# Shaping a minibinder against a Dyadobacter carboxypeptidase-like regulatory domain-containing protein

Target sequence: MHLLTIIHLQSCFLKQDRTTTVYGTITDQNGEPVDSILVTAQGSKHVKYEIFDEAFTDETGHYELVADVPRQAHSVNVVIPFSLNKNPKFGKHFKDYLVFKNEIRTLNCCNLDIGGKTRYDFQLIAK

Starting binder sequence: MSEEDRKIYQKWAVRELAQQLRLIMPDPEEAQRMADQAAQILAEAKTPEERYQRMLALFKKYGLEELFEEYEEAFVN

Predicted starting complex, target first:
Amino acid sequence: MHLLTIIHLQSCFLKQDRTTTVYGTITDQNGEPVDSILVTAQGSKHVKYEIFDEAFTDETGHYELVADVPRQAHSVNVVIPFSLNKNPKFGKHFKDYLVFKNEIRTLNCCNLDIGGKTRYDFQLIAK
Amino acid sequence: MSEEDRKIYQKWAVRELAQQLRLIMPDPEEAQRMADQAAQILAEAKTPEERYQRMLALFKKYGLEELFEEYEEAFVN
Repeated sequence: MHLLTIIHLQSCFLKQDRTTTVYGTITDQNGEPVDSILVTAQGSKHVKYEIFDEAFTDETGHYELVADVPRQAHSVNVVIPFSLNKNPKFGKHFKDYLVFKNEIRTLNCCNLDIGGKTRYDFQLIAK
Repeated sequence: MSEEDRKIYQKWAVRELAQQLRLIMPDPEEAQRMADQAAQILAEAKTPEERYQRMLALFKKYGLEELFEEYEEAFVN
């Protein structure tokens, strides 16, 4: 009894967890899933950035990135890279996208809450 | 690459640059100003050499020469 009580209280005093999660779905203008789109989670320190996690969307258009954000990184974003070498399907077929943060359309893309879980969905607009 | 595709590619590059600058720079208004200057250079420059020199100078002004290498493909072709 006493030991279990101490363990519960100890969790209240632990350092803030910096594990940061972003997830969502990428669809086309018909609402159909788009697979094989690269999505990256990245943060910066000083004059350069680091990629903390990346994945291609699966056959249901889903992605999930999980990053342990180091203390030196004060900001983390989710990004669909524009590079044709890194993201050939995106660059070949699409000209733009709409962004939804936690299911609400946003024009401010795409910061993450460090230590939190954020949903970003993208609707791709065909060329 | 068609001229229309190049403009689309450059628009995406500026959008990604703005996102990365907000990640790097403490002042989001300064980040947006640099991204706007990059967009202005793309609209104004008449030759690839002018585009390269002006864009490199912009990134040097902000101490971000290393980042320029990632955008060089989009901004100077």

The target was a carboxypeptidase-like regulatory domain-containing protein from Dyadobacter, possibly a single domain of it, and the binder was a helical protein of 77 residues. The site spanned several target strands and adjoining loops. Binder helix 1 ran from the target's K127, past F90, F82 and D96, to Q42 and S44, while helix 4 lay against the target's Y49 and F82.

All structures and changes in binding described here were computed, and none was measured. A script chose the mutations, and each candidate was compared with the baseline, the best design up to that point.

## Contacts along helices 1 and 4

Candidate 1 combined D5N, E66S and L67M, and it ranked lower than the starting design. Binder D5 had formed a salt bridge with the target's K127, which neutral asparagine cannot reproduce. In helix 4, L67 had rested on the target's Y49, and E66 had grazed its K48. The candidate could not be placed reliably on the target, so the lost charge was only one possible cause.

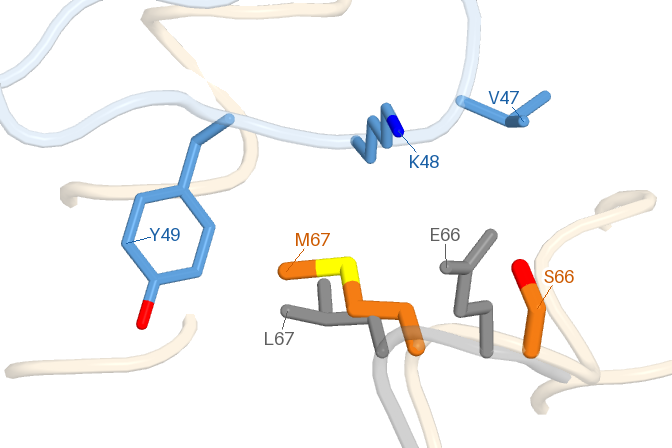
E66S and L67M, overlaid on the earlier design's pose near target V47, K48 and Y49, with old side chains gray, new ones orange and target residues blue. In every panel, a dashed line is a polar contact in that particular model; the discussion ignores those that don't recur across predictions.

Candidate 2 carried Y9L and was predicted to bind more weakly. The tyrosine, in helix 1, had lain against the target's F82. Leucine is smaller and not aromatic, but the modelled complex was too uncertain to show how it sat.

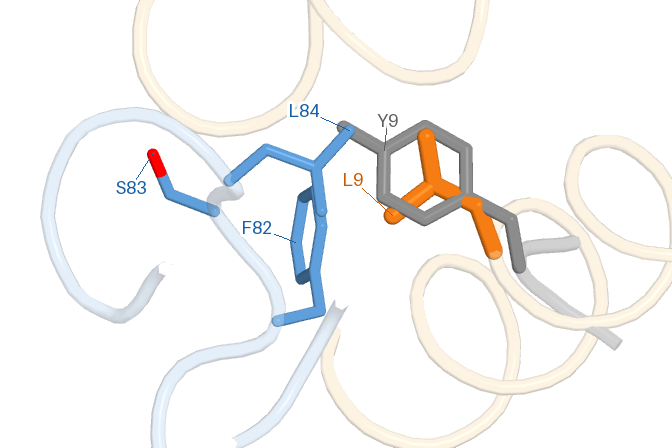
Y9L beside target F82, S83 and L84.

With R15E, Q19T and E73S in candidate 3, predicted affinity decreased. Binder R15 had paired with the target's D96, Q19 had hydrogen-bonded through its backbone to the target's N77, and E73 had brushed the target's N85. No dependable binding mode emerged. Replacing a salt bridge with two neighbouring negative charges was a plausible liability, though it was not tested alone.

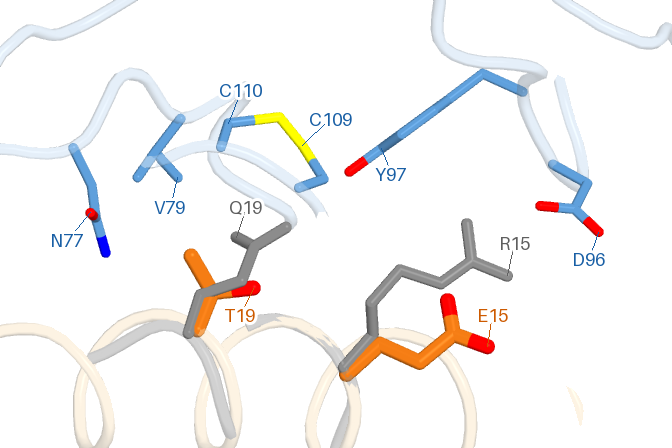
Q19T and R15E, overlaid on the earlier design's pose near target N77, V79, D96 and Y97.

Candidate 4 introduced Q20H, which was predicted to be harmful. The flexible glutamine had leaned on the target's Y49. Histidine puts a rigid ring in its place, and the prediction did not settle on a position for this binder.

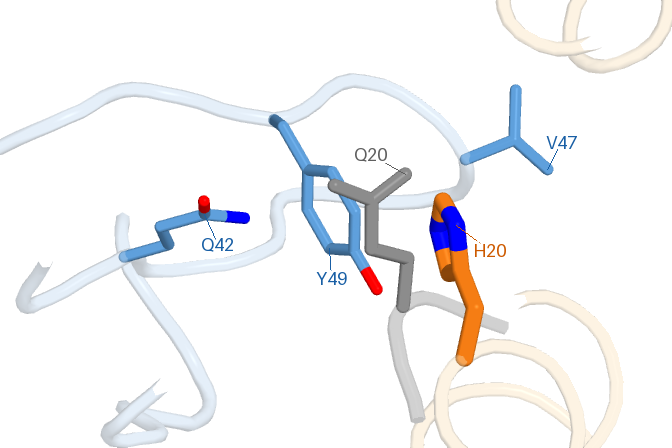
Q20H near target Q42, V47 and Y49.

Candidate 5 carried I24V and ranked lower. Binder I24 had touched the target's S44. Valine is one carbon shorter and may have reached the surface less well, although the resulting pose was too doubtful to confirm this.

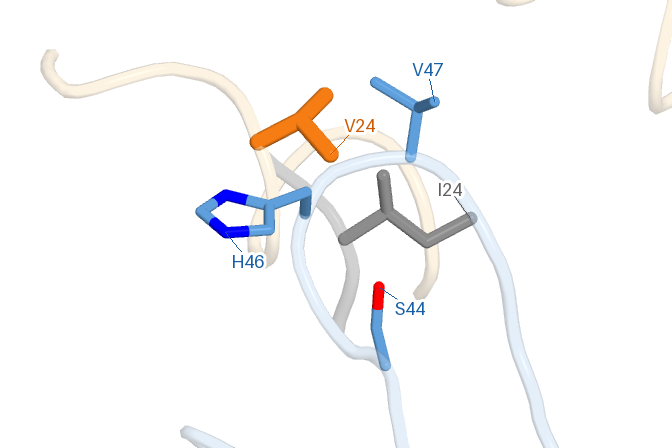
I24V near target S44, H46 and V47.

In candidate 6, K11M was expected to reduce affinity. Binder K11 had only skirted the target's D96, yet its replacement left the binder without a clear placement. Opposite charges attract without close contact, so the lysine may have contributed more than its position suggested.

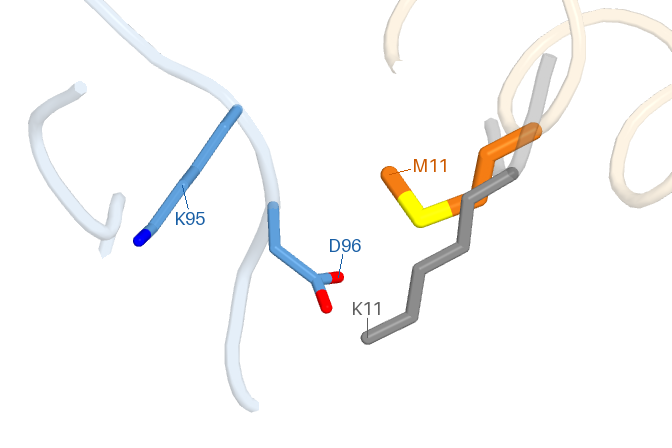
K11M near target K95 and D96.

Candidate 7 combined M1V, A13W and E16V and was predicted to bind more weakly. Binder M1 had hardly reached the target's L84, but A13 had sat directly against the target's F82. E16 had contacted the target's V79 and F82 and hydrogen-bonded to the F82 backbone. Tryptophan may have crowded the site, and a valine side chain cannot make that bond, but no trustworthy structure was available to test either idea. The starting design remained the baseline.

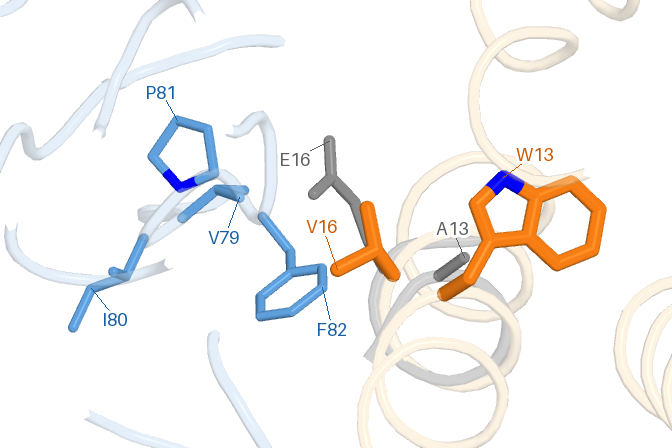
E16V and A13W beside target V79, I80, P81 and F82.

## Helix 1 near the target's Q42 and F82

Candidate 8 carried R22Q, and predicted affinity increased. The arginine had made only a glancing contact with the target's S75, and the glutamine made no persistent contact. Nearby, binder Q20 gained a hydrogen bond to the target's Q42, while the L23 backbone lost one to the target's S44. The benefit thus seemed indirect, perhaps a small resettling of this end of the helix. Candidate 8 became the baseline.

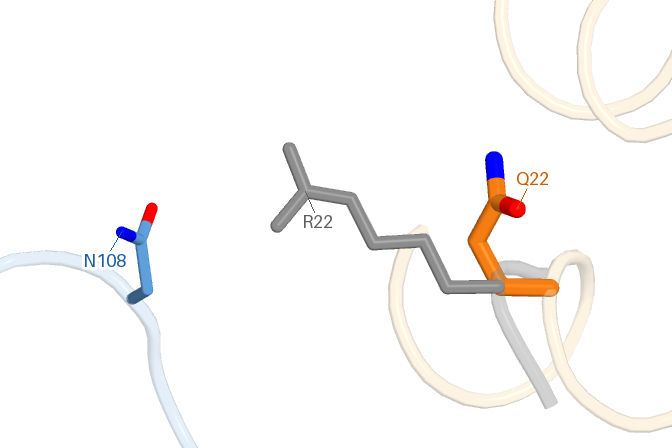
R22Q with target N108.

Candidate 9 introduced Q20H into that baseline and ranked lower. Binder Q20 had both rested on the target's Y49 and bonded to its Q42. Histidine may not have reproduced that geometry, but the complex was again poorly defined.

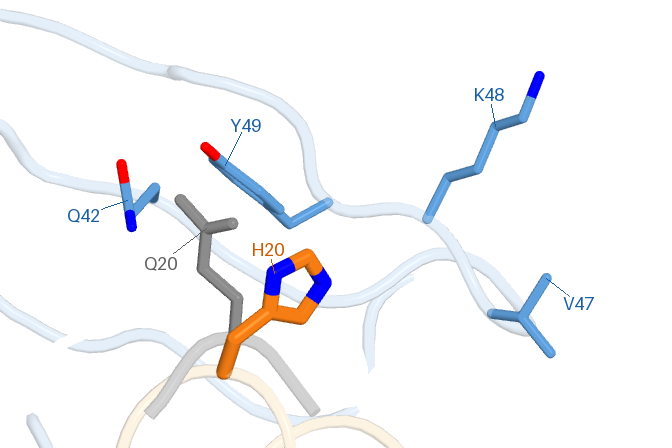
Q20H near target Q42, V47, K48 and Y49.

Candidate 10 introduced Y9L into the same baseline and was predicted to bind much more tightly. Tyrosine and leucine both contacted the target's F82 and L84, so the contacts did not explain the large gain. Leucine suits a helix and a nonpolar patch, but the same mutation had been unfavourable in candidate 2, which differed only in lacking R22Q. Its predicted value therefore depended on the background. Y9L was carried forward with R22Q.

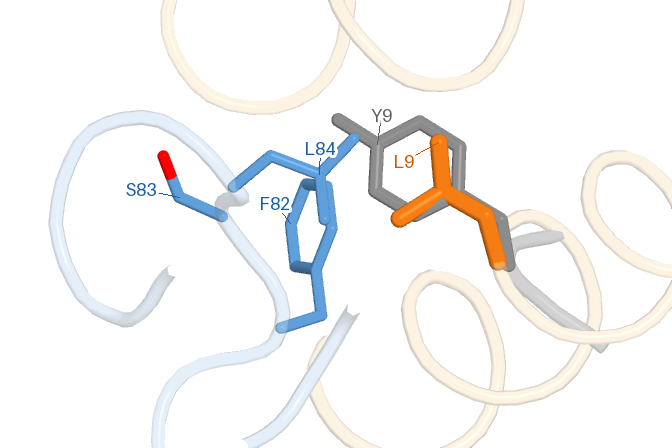
Y9L beside target F82, S83 and L84.

## The surfaces around the target's F90, F82 and Y49

Candidate 11 combined W12F, L23R and A74T and ranked lower. Binder F12 kept the tryptophan's contacts with the target's F82, F90, K95 and Y97, but not D96. L23 had covered the target's Q42, G43, S75, V76 and N77, whereas arginine lay against S75 alone and hydrogen-bonded to S75 and N77. T74 lost the alanine's contact with the target's F82.

The binder also shifted, separating its L9, A13 and E16 from the target's L84, F82 and V79, respectively. New contacts, including hydrogen bonds from binder K11 and Q19 to the target backbone, apparently did not compensate for the lost packing.

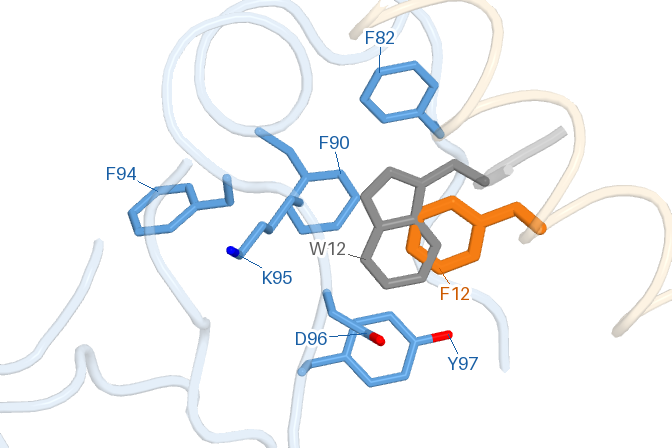
W12F among target F82, F90, F94, K95, D96 and Y97.

Candidate 12 carried I24M, E73Q and A74F, and predicted affinity decreased sharply. Binder I24 had nestled against the target's V47, K48 and Y49. E73 had hydrogen-bonded to the target's S83 and the backbone of L84, and A74 had met the target's F82. No credible pose survived. A phenyl ring may have been too large for the alanine's space, though altered packing at position 24 or the loss of charge at 73 could also have mattered.

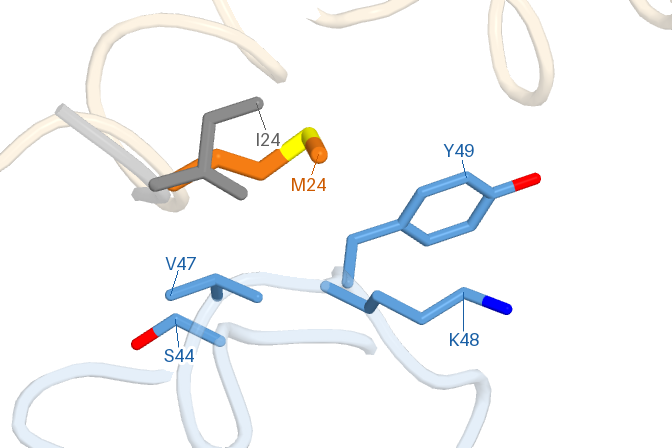
I24M near target S44, V47, K48 and Y49.

Candidate 13 combined L9M, A13L and L67K and ranked far lower. All of these positions had made nonpolar contacts: binder L9 with the target's F82 and L84, A13 with F82, and L67 with Y49. The new arrangement could not be modelled with confidence. As in candidate 7, enlarging A13 may have crowded the target's F82, but the accompanying mutations prevented a firm attribution. Candidate 10 remained the baseline.

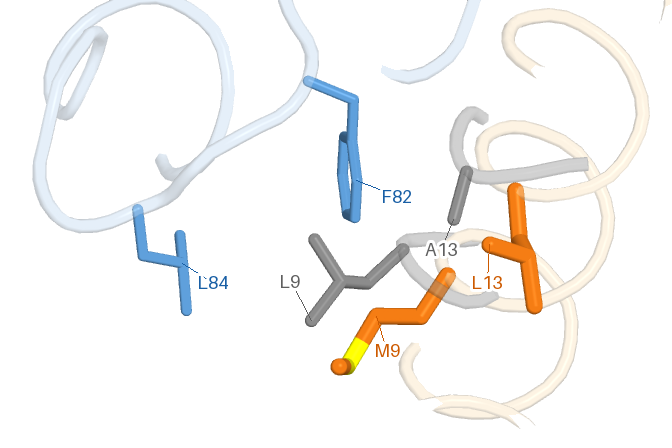
L9M and A13L beside target F82 and L84.

## Position 12 and the supporting helices

Candidate 14 carried W12L, Q20H and K61E and was expected to enhance affinity. Binder W12 had spread across the target's F82, F90, K95, D96 and Y97, while leucine touched only F90. Binder R15 now lay against the target's Y97, possibly using the vacated room. H20 stayed on the target's Y49 but lacked the glutamine's hydrogen bonds to Q42 and Y49. Position 61, in helix 3, had no lasting target contact before or after.

Binder I24 also lost the target's K48, and E70 lost Y49, so the contacts offered little explanation for the gain. Q20H had been unfavourable alone, and here it could have been either useful or merely tolerated. The mutations entered the baseline together.

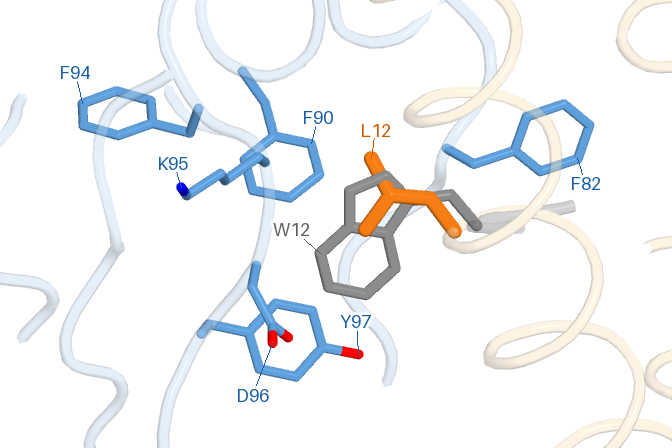
W12L among target F82, F90, F94, K95, D96 and Y97.

Candidate 15 combined L12Y, E16Q and L23S and was predicted to bind far more weakly. Binder Y12 reached the target's F82, F90, K95 and Y97 and hydrogen-bonded to the backbone of K95 and D96. Q16, however, gave up the glutamate's hold on the target's V79 and F82 and lay against Y49 instead. S23 made hydrogen bonds around the target's S44, H74 and S75, but of the leucine's broad packing it retained only G43.

The pose moved. Binder I8 and Q19 gained contacts, while A13 and Y71 left the target's F82 and R15 left Y97. As in candidate 11, new polar bonds seemed a poor exchange for the earlier fit, and the baseline was unchanged.

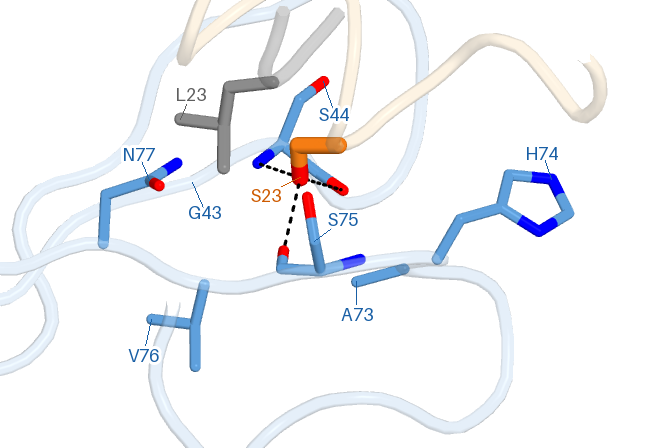
L23S near target G43, S44, H74, S75, V76 and N77.

Candidate 16 carried A39K and F68Y and ranked higher. Neither position, in helices 2 and 4 respectively, held a steady contact with the target before or after. Nevertheless, binder E70 regained its packing and hydrogen bond with the target's Y49, and Q19 bonded to the backbone of the target's V78. The pair may have adjusted how the helices were presented, though neither could be credited alone. Both were kept.

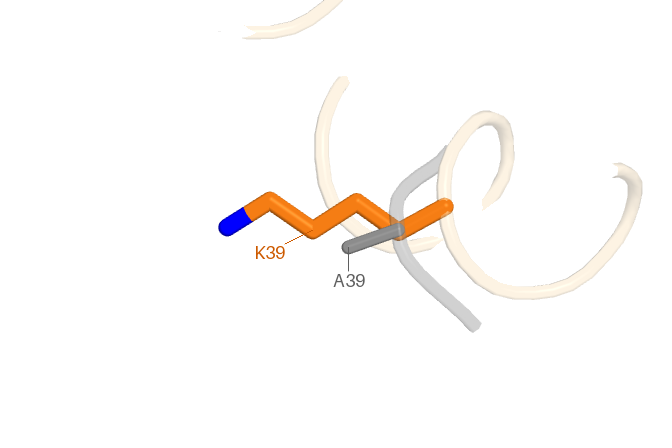
A39K, with no target residue close enough to be drawn.

## The complex as a whole

Candidate 16 was the best design overall, carrying Y9L, W12L, Q20H, R22Q, A39K, K61E and F68Y. It ranked far higher than the starting design, and its interface was predicted with confidence.

Final binder sequence: MSEEDRKILQKLAVRELAQHLQLIMPDPEEAQRMADQAKQILAEAKTPEERYQRMLALFKEYGLEELYEEYEEAFVN

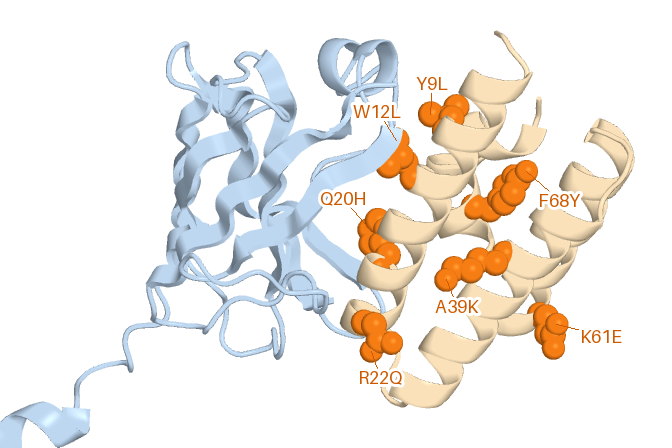
The final complex, with the target pale blue, the binder pale orange and side chains that differ from the start shown as orange spheres.

The predictions favoured a close nonpolar fit around the target's F82, supplied by binder L9, Y71 and the small A13 and A74, with E16 bonding to the F82 backbone. Binder L12 met the target's F90 and K95, and L23 covered the stretch from S75 to N77 along with Q42 and G43. The target's Y49 was surrounded by binder H20, I24, L67 and E70.

Around this packing, the predictions favoured complementary polar groups: binder D5 opposite the target's K127, K11 and R15 opposite D96, and E73 beside S83. Neutral glutamine was preferred to arginine at binder position 22.

They argued against shortening I24 or removing the charge of K11. On the weaker evidence of combined mutations, they also argued against bulk at binder positions 13 and 74, polar replacements for L23, and the loss of E16 or R15. Leucine at 9 and histidine at 20 appeared in higher-ranking designs only in particular backgrounds, so each was best judged together with the rest of the sequence.